Mutating a minibinder against FapD

The target is the peptidase C39 domain of FapD, a probable functional amyloid protease from Pseudomonas fluorescens.

Target sequence: QKTDFSCGAAALATILRQAYWLDVDEEHVIKGMLVNADQDLVRTQGFSMLDMKRYLESIGMRARGYKIGPDTLLTVKIPVVVLVEIRGYKHFVVMQRAEKDWVYIGDPVLGNKRLSRDDFLAGWNGIVFAV

Starting binder sequence: QIYEVDFDEVRFEGITDTAYVRDEDGNIIEVFDSSGNLAFTLSEEELEELDDEERRRARRLRRHIRRLLRRQ

Modelled complex:
């Protein structure tokens, strides 16, 4: 999983397995997302949150995006997908929880890690994707 | 201050897969491009923090995005 276009699918598969006990892996999610996606755009820019939303709707689930402020982030009680810039590259990661000084993420490529709150906020657009 | 985000496909001059943040009245207040970068904001509080030149630019962009959205 070394290509940027698949990190959204991996993050989503993680949530589907861990929170919803669906028997899906990253490959299954990639194939599902490609059904309605612009495949040339995915190849050059990766999957979008719209691609994720369309896939979830195709399997009978709903996802909603919310724009929230930094203080509201501390109150998020469920894992959510976020798009965050780390070292110059945008990644879809699962945010597991946020504390005052640290944000804990599951990166589909790099594993579990934490970012300082300032580093997370500097690379984050304020949108959470909740399944 | 939680705003629901609409995700939509807008194919105009290279803009695709945009996210639209709306206030409680349904007005678009922010637009994010497919890369997740802020492409536009309409917040009156944010406009008040800009200098006059920046504020004028922001209002022109707001009108442009409104035109794009009406063509959907």
């Amino acid at each position: 999983q070394k290509t940027d276009f698949s990190c959204g699918a991996a993050a989503l598969a993680t949530i589907l397995r861990q929170a919803y006990w669906l028997d899906v892996d990253e490959e299954h999610v990639i194939k599902g997302m490609l059904v309605n996606a612009d495949q040339d755009l995915v190849r050059t820019q990766g999957f979008s949150m719209l691609d994720m939303k369309r896939y979830l709707e195709s399997i009978g689930m709903r996802a909603r995006g919310y724009k929230i402020g930094p203080d509201t982030l501390l109150t998020v009680k469920i894992p959510v997908v976020v798009l965050v810039e780390i070292r110059g590259y945008k990644h879809f990661v699962v945010m597991q929880r946020a504390e005052k000084d640290w944000v804990y993420i599951g990166d589909p490529v790099l594993g579990n890690k934490r970012l300082s709150r300032d580093d997370f906020l500097a690379g984050w657009n304020g949108i959470v994707f909740a399944v | 201050q939680i705003y629901e985000v609409d995700f939509d496909e807008v194919r105009f001059e290279g803009i695709t897969d945009t996210a639209y943040v709306r206030d409680e009245d349904g007005n678009i207040i922010e637009v994010f491009d497919s890369s997740g970068n802020l492409a536009f904001t309409l917040s009156e509080e944010e406009l008040e923090e800009l200098d006059d030149e920046e504020r004028r630019r922001a209002r022109r962009l707001r009108r442009h995005i409104r035109r794009l959205l009406r063509r959907q």

Every structure and binding outcome here is a prediction from computer modeling, not a measurement.

1. Q: Is a binder with leucine in place of Ala19, aspartate in place of Glu30 and histidine in place of Phe32 worth pursuing? A: No, it is predicted to bind worse than the starting design, which remains the running best. The mutations lie in the second and third strands, but neither design docks convincingly, so no contact explains the loss.

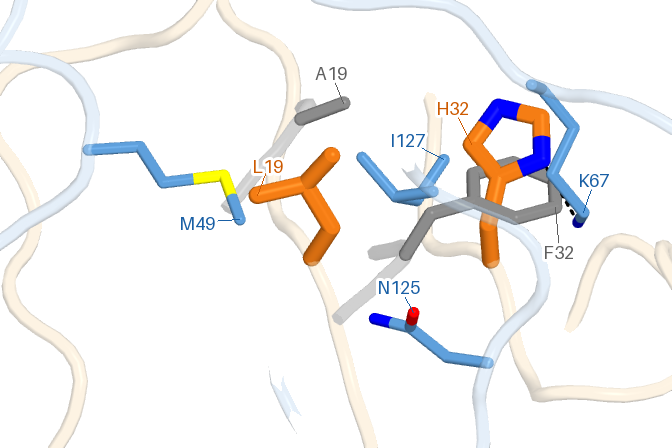
Binder His32 and Leu19 (orange, with the old side chains gray) are shown with target Met49, Lys67, Asn125 and Ile127 (blue). These views use one predicted model apiece and draw its polar contacts as dashes; the description keeps to bonds found in a majority of the models.

2. Q: Does binding survive intact with isoleucine in place of the binder's Gly36? A: No, predicted binding weakens. A branched side chain may restrict a loop that glycine leaves flexible, though neither design has a dependable bound structure to confirm this.

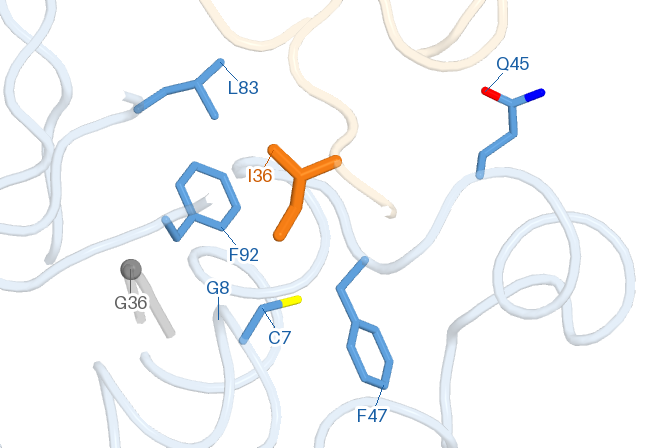
Isoleucine in place of Gly36, with target residues including Gln45, Phe47 and Leu83.

3. Q: Could arginine in place of Phe32 cost the binder some of its grip? A: Yes, the modeled grip loosens. The third strand trades an aromatic ring for a flexible, positive side chain. Where either design sits on the target is uncertain, leaving the cause open.

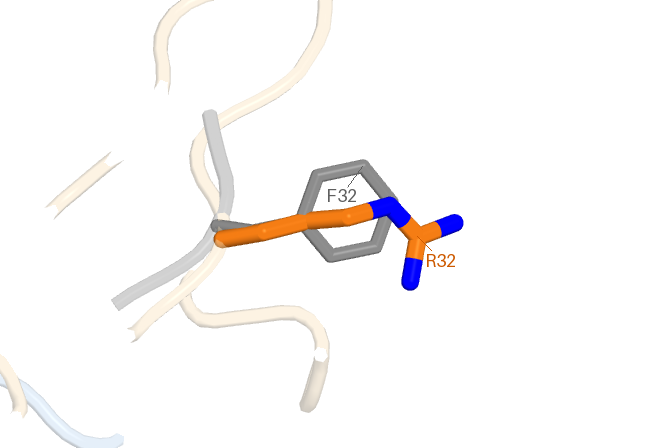
Arginine in place of the binder's Phe32.

4. Q: Could tyrosine in place of Val5, isoleucine in place of Ser35 and tyrosine in place of Asn37 weaken the binder's interaction with the target? A: Yes, it is expected to weaken. Extra bulk on the first strand and in a loop still yields no reliable interface to interpret.

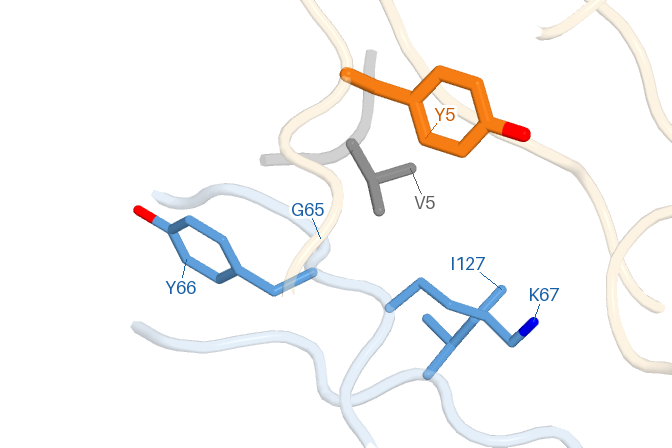
Tyrosine in place of Val5, with target Gly65, Tyr66, Lys67 and Ile127.

5. Q: How would binding shift if the binder took on histidine in place of Asp8, tyrosine in place of Phe32 and glutamine in place of Ser35? A: It is predicted to strengthen greatly, making this variant the running best. A well-defined complex appears. On the third strand, Tyr32 hydrogen-bonds to target Lys67 and rests against target Asn125 and Ile127, a mixed patch that plausibly suits a ring with a polar tip. Binder loop residue Gln35 makes a backbone hydrogen bond with target Lys90, while His8, on the first strand, only grazes target Leu50. The mutations arrive together, so none earns sole credit.

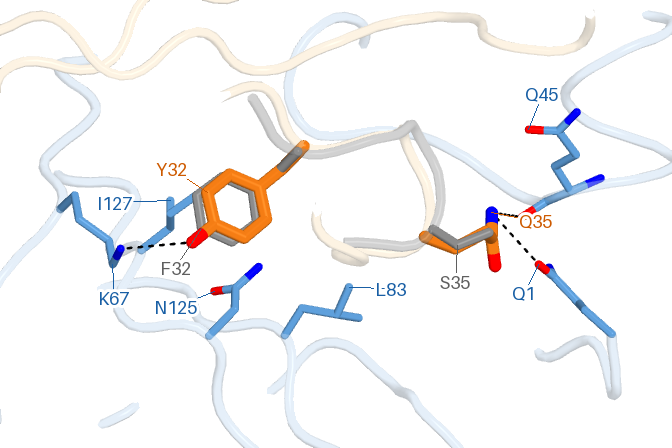
The binder's new Tyr32 and Gln35, with target residues including Gln45, Lys67, Asn125 and Ile127.

6. Q: Would glutamate in place of Tyr32 tighten or loosen the binder's grip? A: Loosen it sharply, the model predicts. Tyrosine bonds to target Lys67 and covers target Asn125 and Ile127, whereas the variant has no settled position. Glutamate could in principle pair with lysine, so the loss suggests that charge cannot replace the ring's packing.

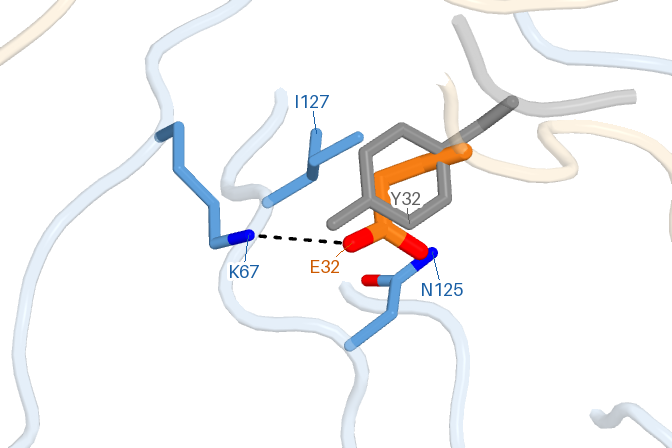
Glutamate in place of Tyr32, with target Lys67, Asn125 and Ile127.

7. Q: Is a binder with methionine in place of Gln1, methionine in place of Phe7 and proline in place of Gly36 worth pursuing? A: No, its computed binding is far worse, and its placement uncertain. Gln1 only skims the target, but first-strand Phe7 nestles among target Met49, Leu50, Lys53, Gly65 and Phe129. Binder Gly36 makes a backbone hydrogen bond with target Asn125. Losing the ring or stiffening the loop could each be responsible.

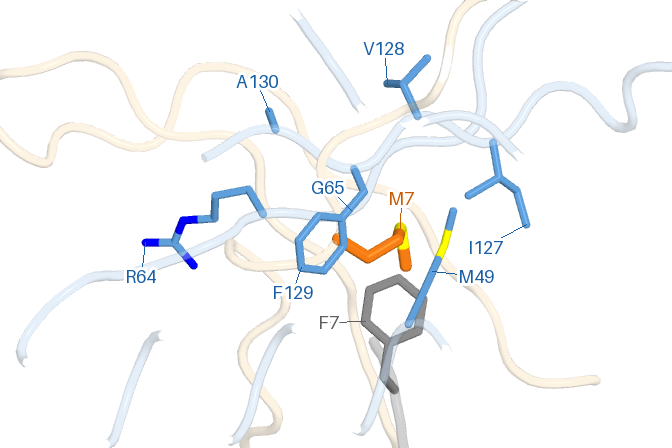
Methionine in place of Phe7, with target residues including Met49, Gly65 and Phe129.

8. Q: Does binding survive intact with glutamate in place of the binder's Tyr3? A: No, it is predicted to weaken severely, leaving no clear complex. Tyr3, in the first strand, pairs backbone to backbone with target Lys67 and also leans on it. Glutamate has the same backbone groups but lacks the ring and favors strands less, which may undermine the pairing.

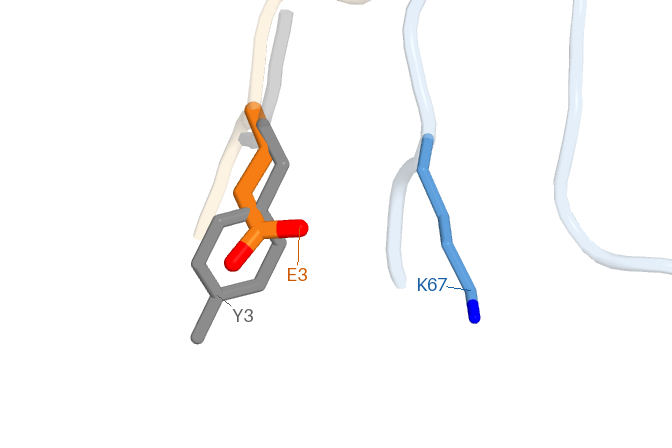
Glutamate in place of Tyr3, with target Lys67.

9. Q: Could glycine in place of Val5, methionine in place of Phe7 and glutamine in place of Tyr32 cost the binder some grip? A: Yes, much of its predicted grip goes, along with reliable docking. Val5 pairs its backbone with target Gly65 and lies against target Gly65, Tyr66 and Lys67. Glycine probably slackens that strand, while the other mutations remove rings from the interface.

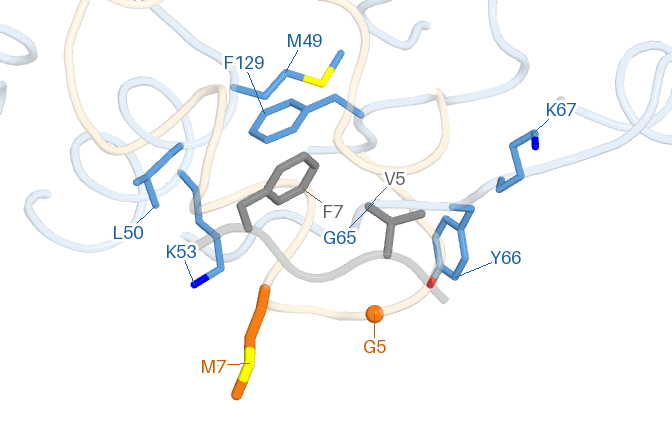
The binder's new Met7 and Gly5, with target residues including Met49, Gly65, Tyr66 and Phe129.

10. Q: Could tryptophan in place of Val5, threonine in place of Asp17 and asparagine in place of Tyr32 weaken the binder's interaction? A: Yes, a large loss is predicted, with no trustworthy placement. Tryptophan may crowd valine's spot beside target Gly65, and asparagine is unlikely to match tyrosine's packing. Second-strand Asp17 touches target Leu50, so its replacement may also contribute.

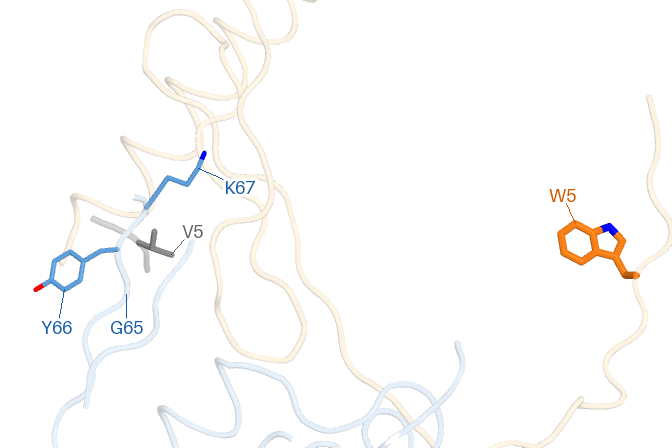
Tryptophan in place of Val5, with target Gly65, Tyr66 and Lys67.

11. Q: How would binding shift if the binder took on isoleucine in place of Val5, histidine in place of Phe7 and glutamate in place of Gly36? A: It is expected to weaken greatly, and the complex becomes ill-defined. Isoleucine is a modest change, but histidine may be too polar for the greasy patch around target Met49 and Phe129. Glutamate may also distort the loop that bonds to target Asn125.

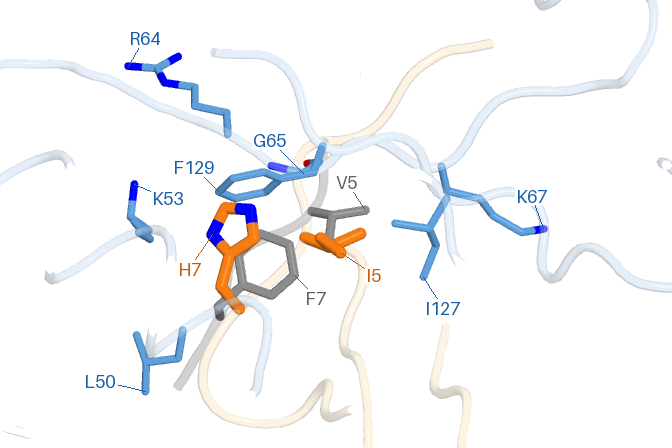
The binder's new His7 and Ile5, with target residues including Leu50, Gly65, Lys67 and Phe129.

12. Q: Would tyrosine in place of Val21 tighten or loosen the binder's grip? A: Loosen it markedly, by prediction. Val21 reaches from the second strand to target Lys67, which binder Tyr3, Val5 and Tyr32 also contact. The variant finds no convincing fit, perhaps because this crowded spot has no room for another ring.

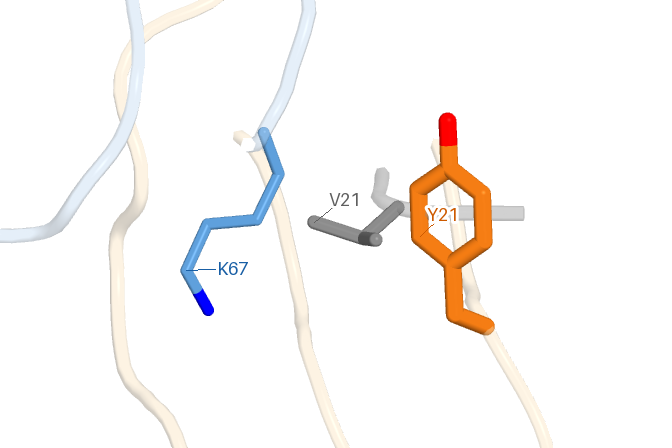
Tyrosine in place of Val21, with target Lys67.

13. Q: Is a binder with asparagine in place of Arg11, phenylalanine in place of Tyr20 and alanine in place of Ser34 worth pursuing? A: Yes, it is predicted to bind better and becomes the running best. Loop position 11 gives up a salt bridge with target Asp38, but binder Glu9 also stops sitting near that like charge. Loop position 34 trades a hydrogen bond to target Gln45 for light contact with target Gln45, Ser48 and Leu83. Second-strand position 20 has no lasting contact either way. Reduced repulsion may outweigh the lost bonds, though the effects cannot be separated.

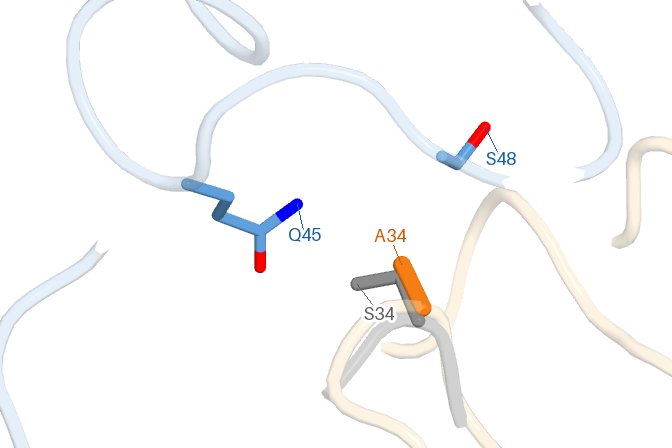
Alanine in place of Ser34, with target Gln45 and Ser48.

14. Q: Does binding survive intact when the binder has isoleucine in place of Val5, asparagine in place of Phe7 and phenylalanine in place of Glu9? A: No, computed binding drops steeply and docking becomes unreliable. The first strand loses both the ring against target Phe129 and the acid that forms a salt bridge with target Arg54. Either loss could matter, as could isoleucine's extra bulk.

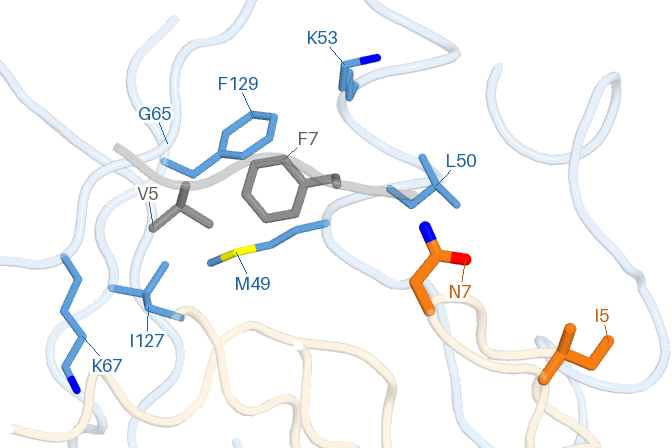
The binder's new Ile5 and Asn7, with target residues including Met49, Gly65, Lys67 and Phe129.

15. Q: Could isoleucine in place of Thr16, glutamate in place of Tyr32 and glutamine in place of Gly36 cost the binder some grip? A: Yes, the modeled grip is far looser, with no definite bound position. Glutamate at 32 is already damaging alone in variant 6, making it a likely cause. The loop contacts of Thr16 with target Leu41 and Gly36 with target Asn125 may suffer too.

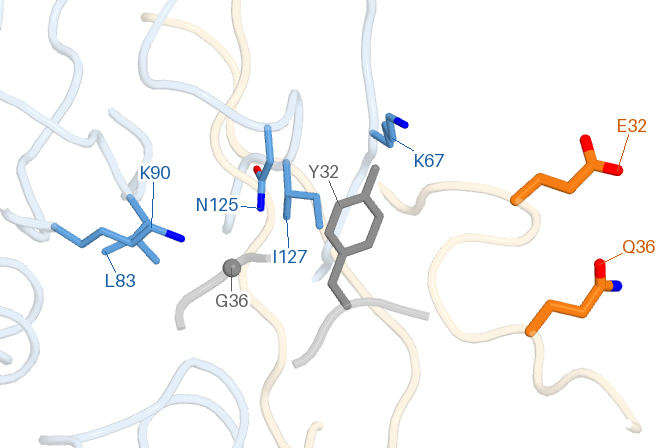
The binder's new Gln36 and Glu32, with target residues including Lys67, Lys90 and Asn125.

16. Q: Could arginine in place of the binder's Glu30 weaken the interaction? A: Unlikely; it is predicted to strengthen it, and this variant becomes the running best. Third-strand Glu30 forms a salt bridge with target Lys67, whereas arginine makes no persistent target contact. The contacts do not explain the gain, but that bridge appears dispensable.

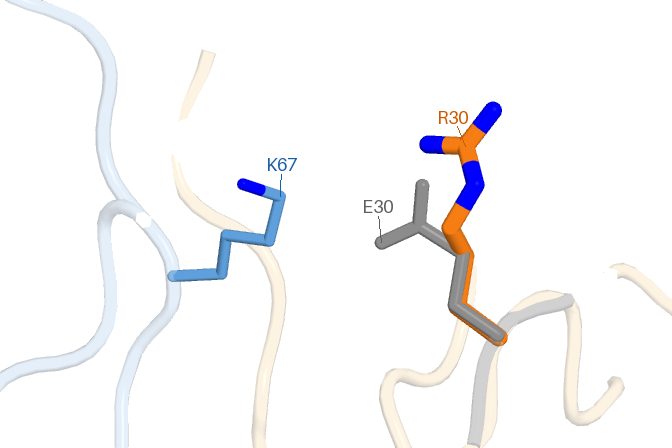
Arginine in place of Glu30, with target Lys67.

17. Q: How would binding shift if the binder took on phenylalanine in place of Tyr3, arginine in place of Glu4 and phenylalanine in place of Tyr32? A: It is predicted to weaken greatly, and the fit becomes uncertain. In the running best, Tyr3 bonds through its backbone, Glu4 brushes target Gly65 and Tyr66, and Tyr32 presses against target Lys67, Asn125 and Ile127 without its earlier hydrogen bond. These contacts offer no clear cause. The lost hydroxyls may matter, or the added positive charge may be unwelcome near target Lys67.

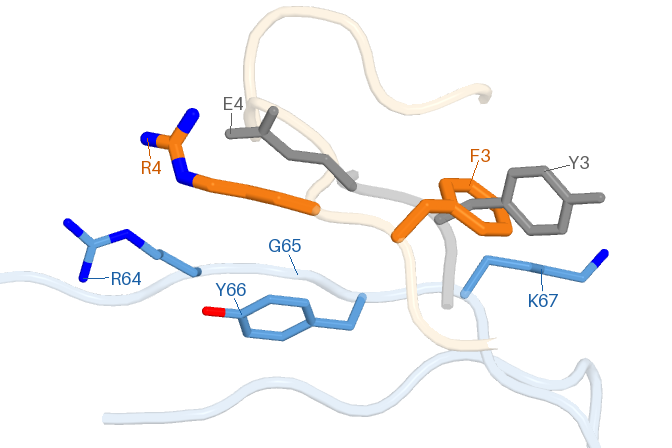
The binder's new Phe3 and Arg4, with target Arg64, Gly65, Tyr66 and Lys67.

18. Q: Would glutamine in place of His8 tighten or loosen the binder's grip? A: Loosen it greatly, according to the model. Both residues make only glancing contact with target Leu50, yet the binder shifts, and its Tyr3 gains packing against target Lys67. Local contacts do not account for the loss; histidine may help position the binder indirectly.

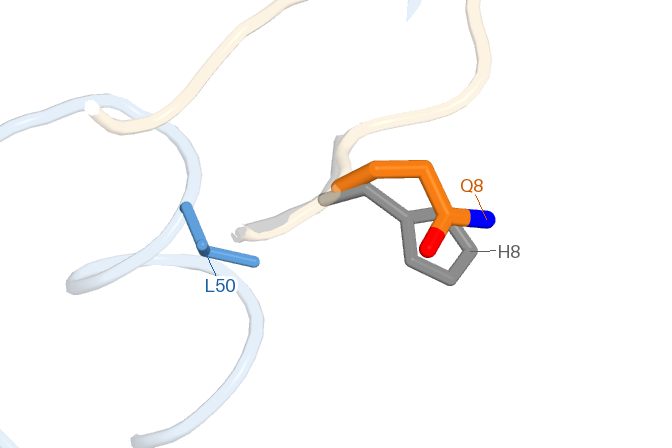
Glutamine in place of His8, with target Leu50.

19. Q: Is a binder with serine in place of Val5, aspartate in place of Glu9 and alanine in place of Val21 worth pursuing? A: No, it is expected to bind far worse and lacks a dependable docking position. Smaller side chains at 5 and 21 probably leave gaps around target Lys67, while aspartate keeps the charge but may fall short of target Arg54.

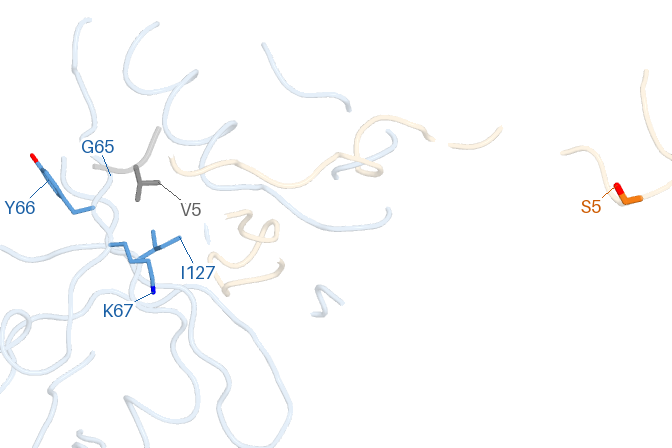
Serine in place of Val5, with target Gly65, Tyr66, Lys67 and Ile127.

The overall best is variant 16, predicted to bind far better than the starting design through a confidently modeled interface. It carries His8, Tyr32 and Gln35 from variant 5, Asn11, Phe20 and Ala34 from variant 13, and its own Arg30.

Best binder sequence: QIYEVDFHEVNFEGITDTAFVRDEDGNIIRVYDAQGNLAFTLSEEELEELDDEERRRARRLRRHIRRLLRRQ

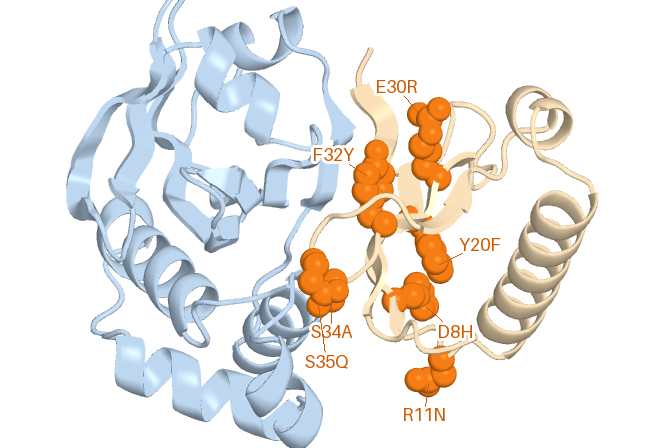
The whole complex, with the target pale blue, the binder pale orange and side chains that differ from the start as orange spheres.

The predictions favor a binder whose first strand pairs with the target's, joining the backbones of binder Tyr3 and Val5 to target Lys67 and Gly65. Alongside, binder Ile2 lies against target Tyr66, Ile68 and Thr72. Compact valines at binder positions 5 and 21 and tyrosine at 32 seem to suit the space around target Lys67, and histidine is preferred to glutamine at 8.

The favored binder also offers a hydrophobic ring at 7 to target Met49, Leu50 and Phe129, and glutamate at 9 to target Arg54, although these positions change only alongside others. Its Thr16 and Asp17 meet target Leu41 and Ser48 respectively, and its loop of Gln35, Gly36 and Asn37 hydrogen-bonds to target Gln45, Lys90 and Asn125.

The predictions argue against bulk at binder position 21, replacing glycine at 36, and glutamate at 3 or 32. Around target Lys67, they appear to favor snug packing and backbone pairing over an opposite charge.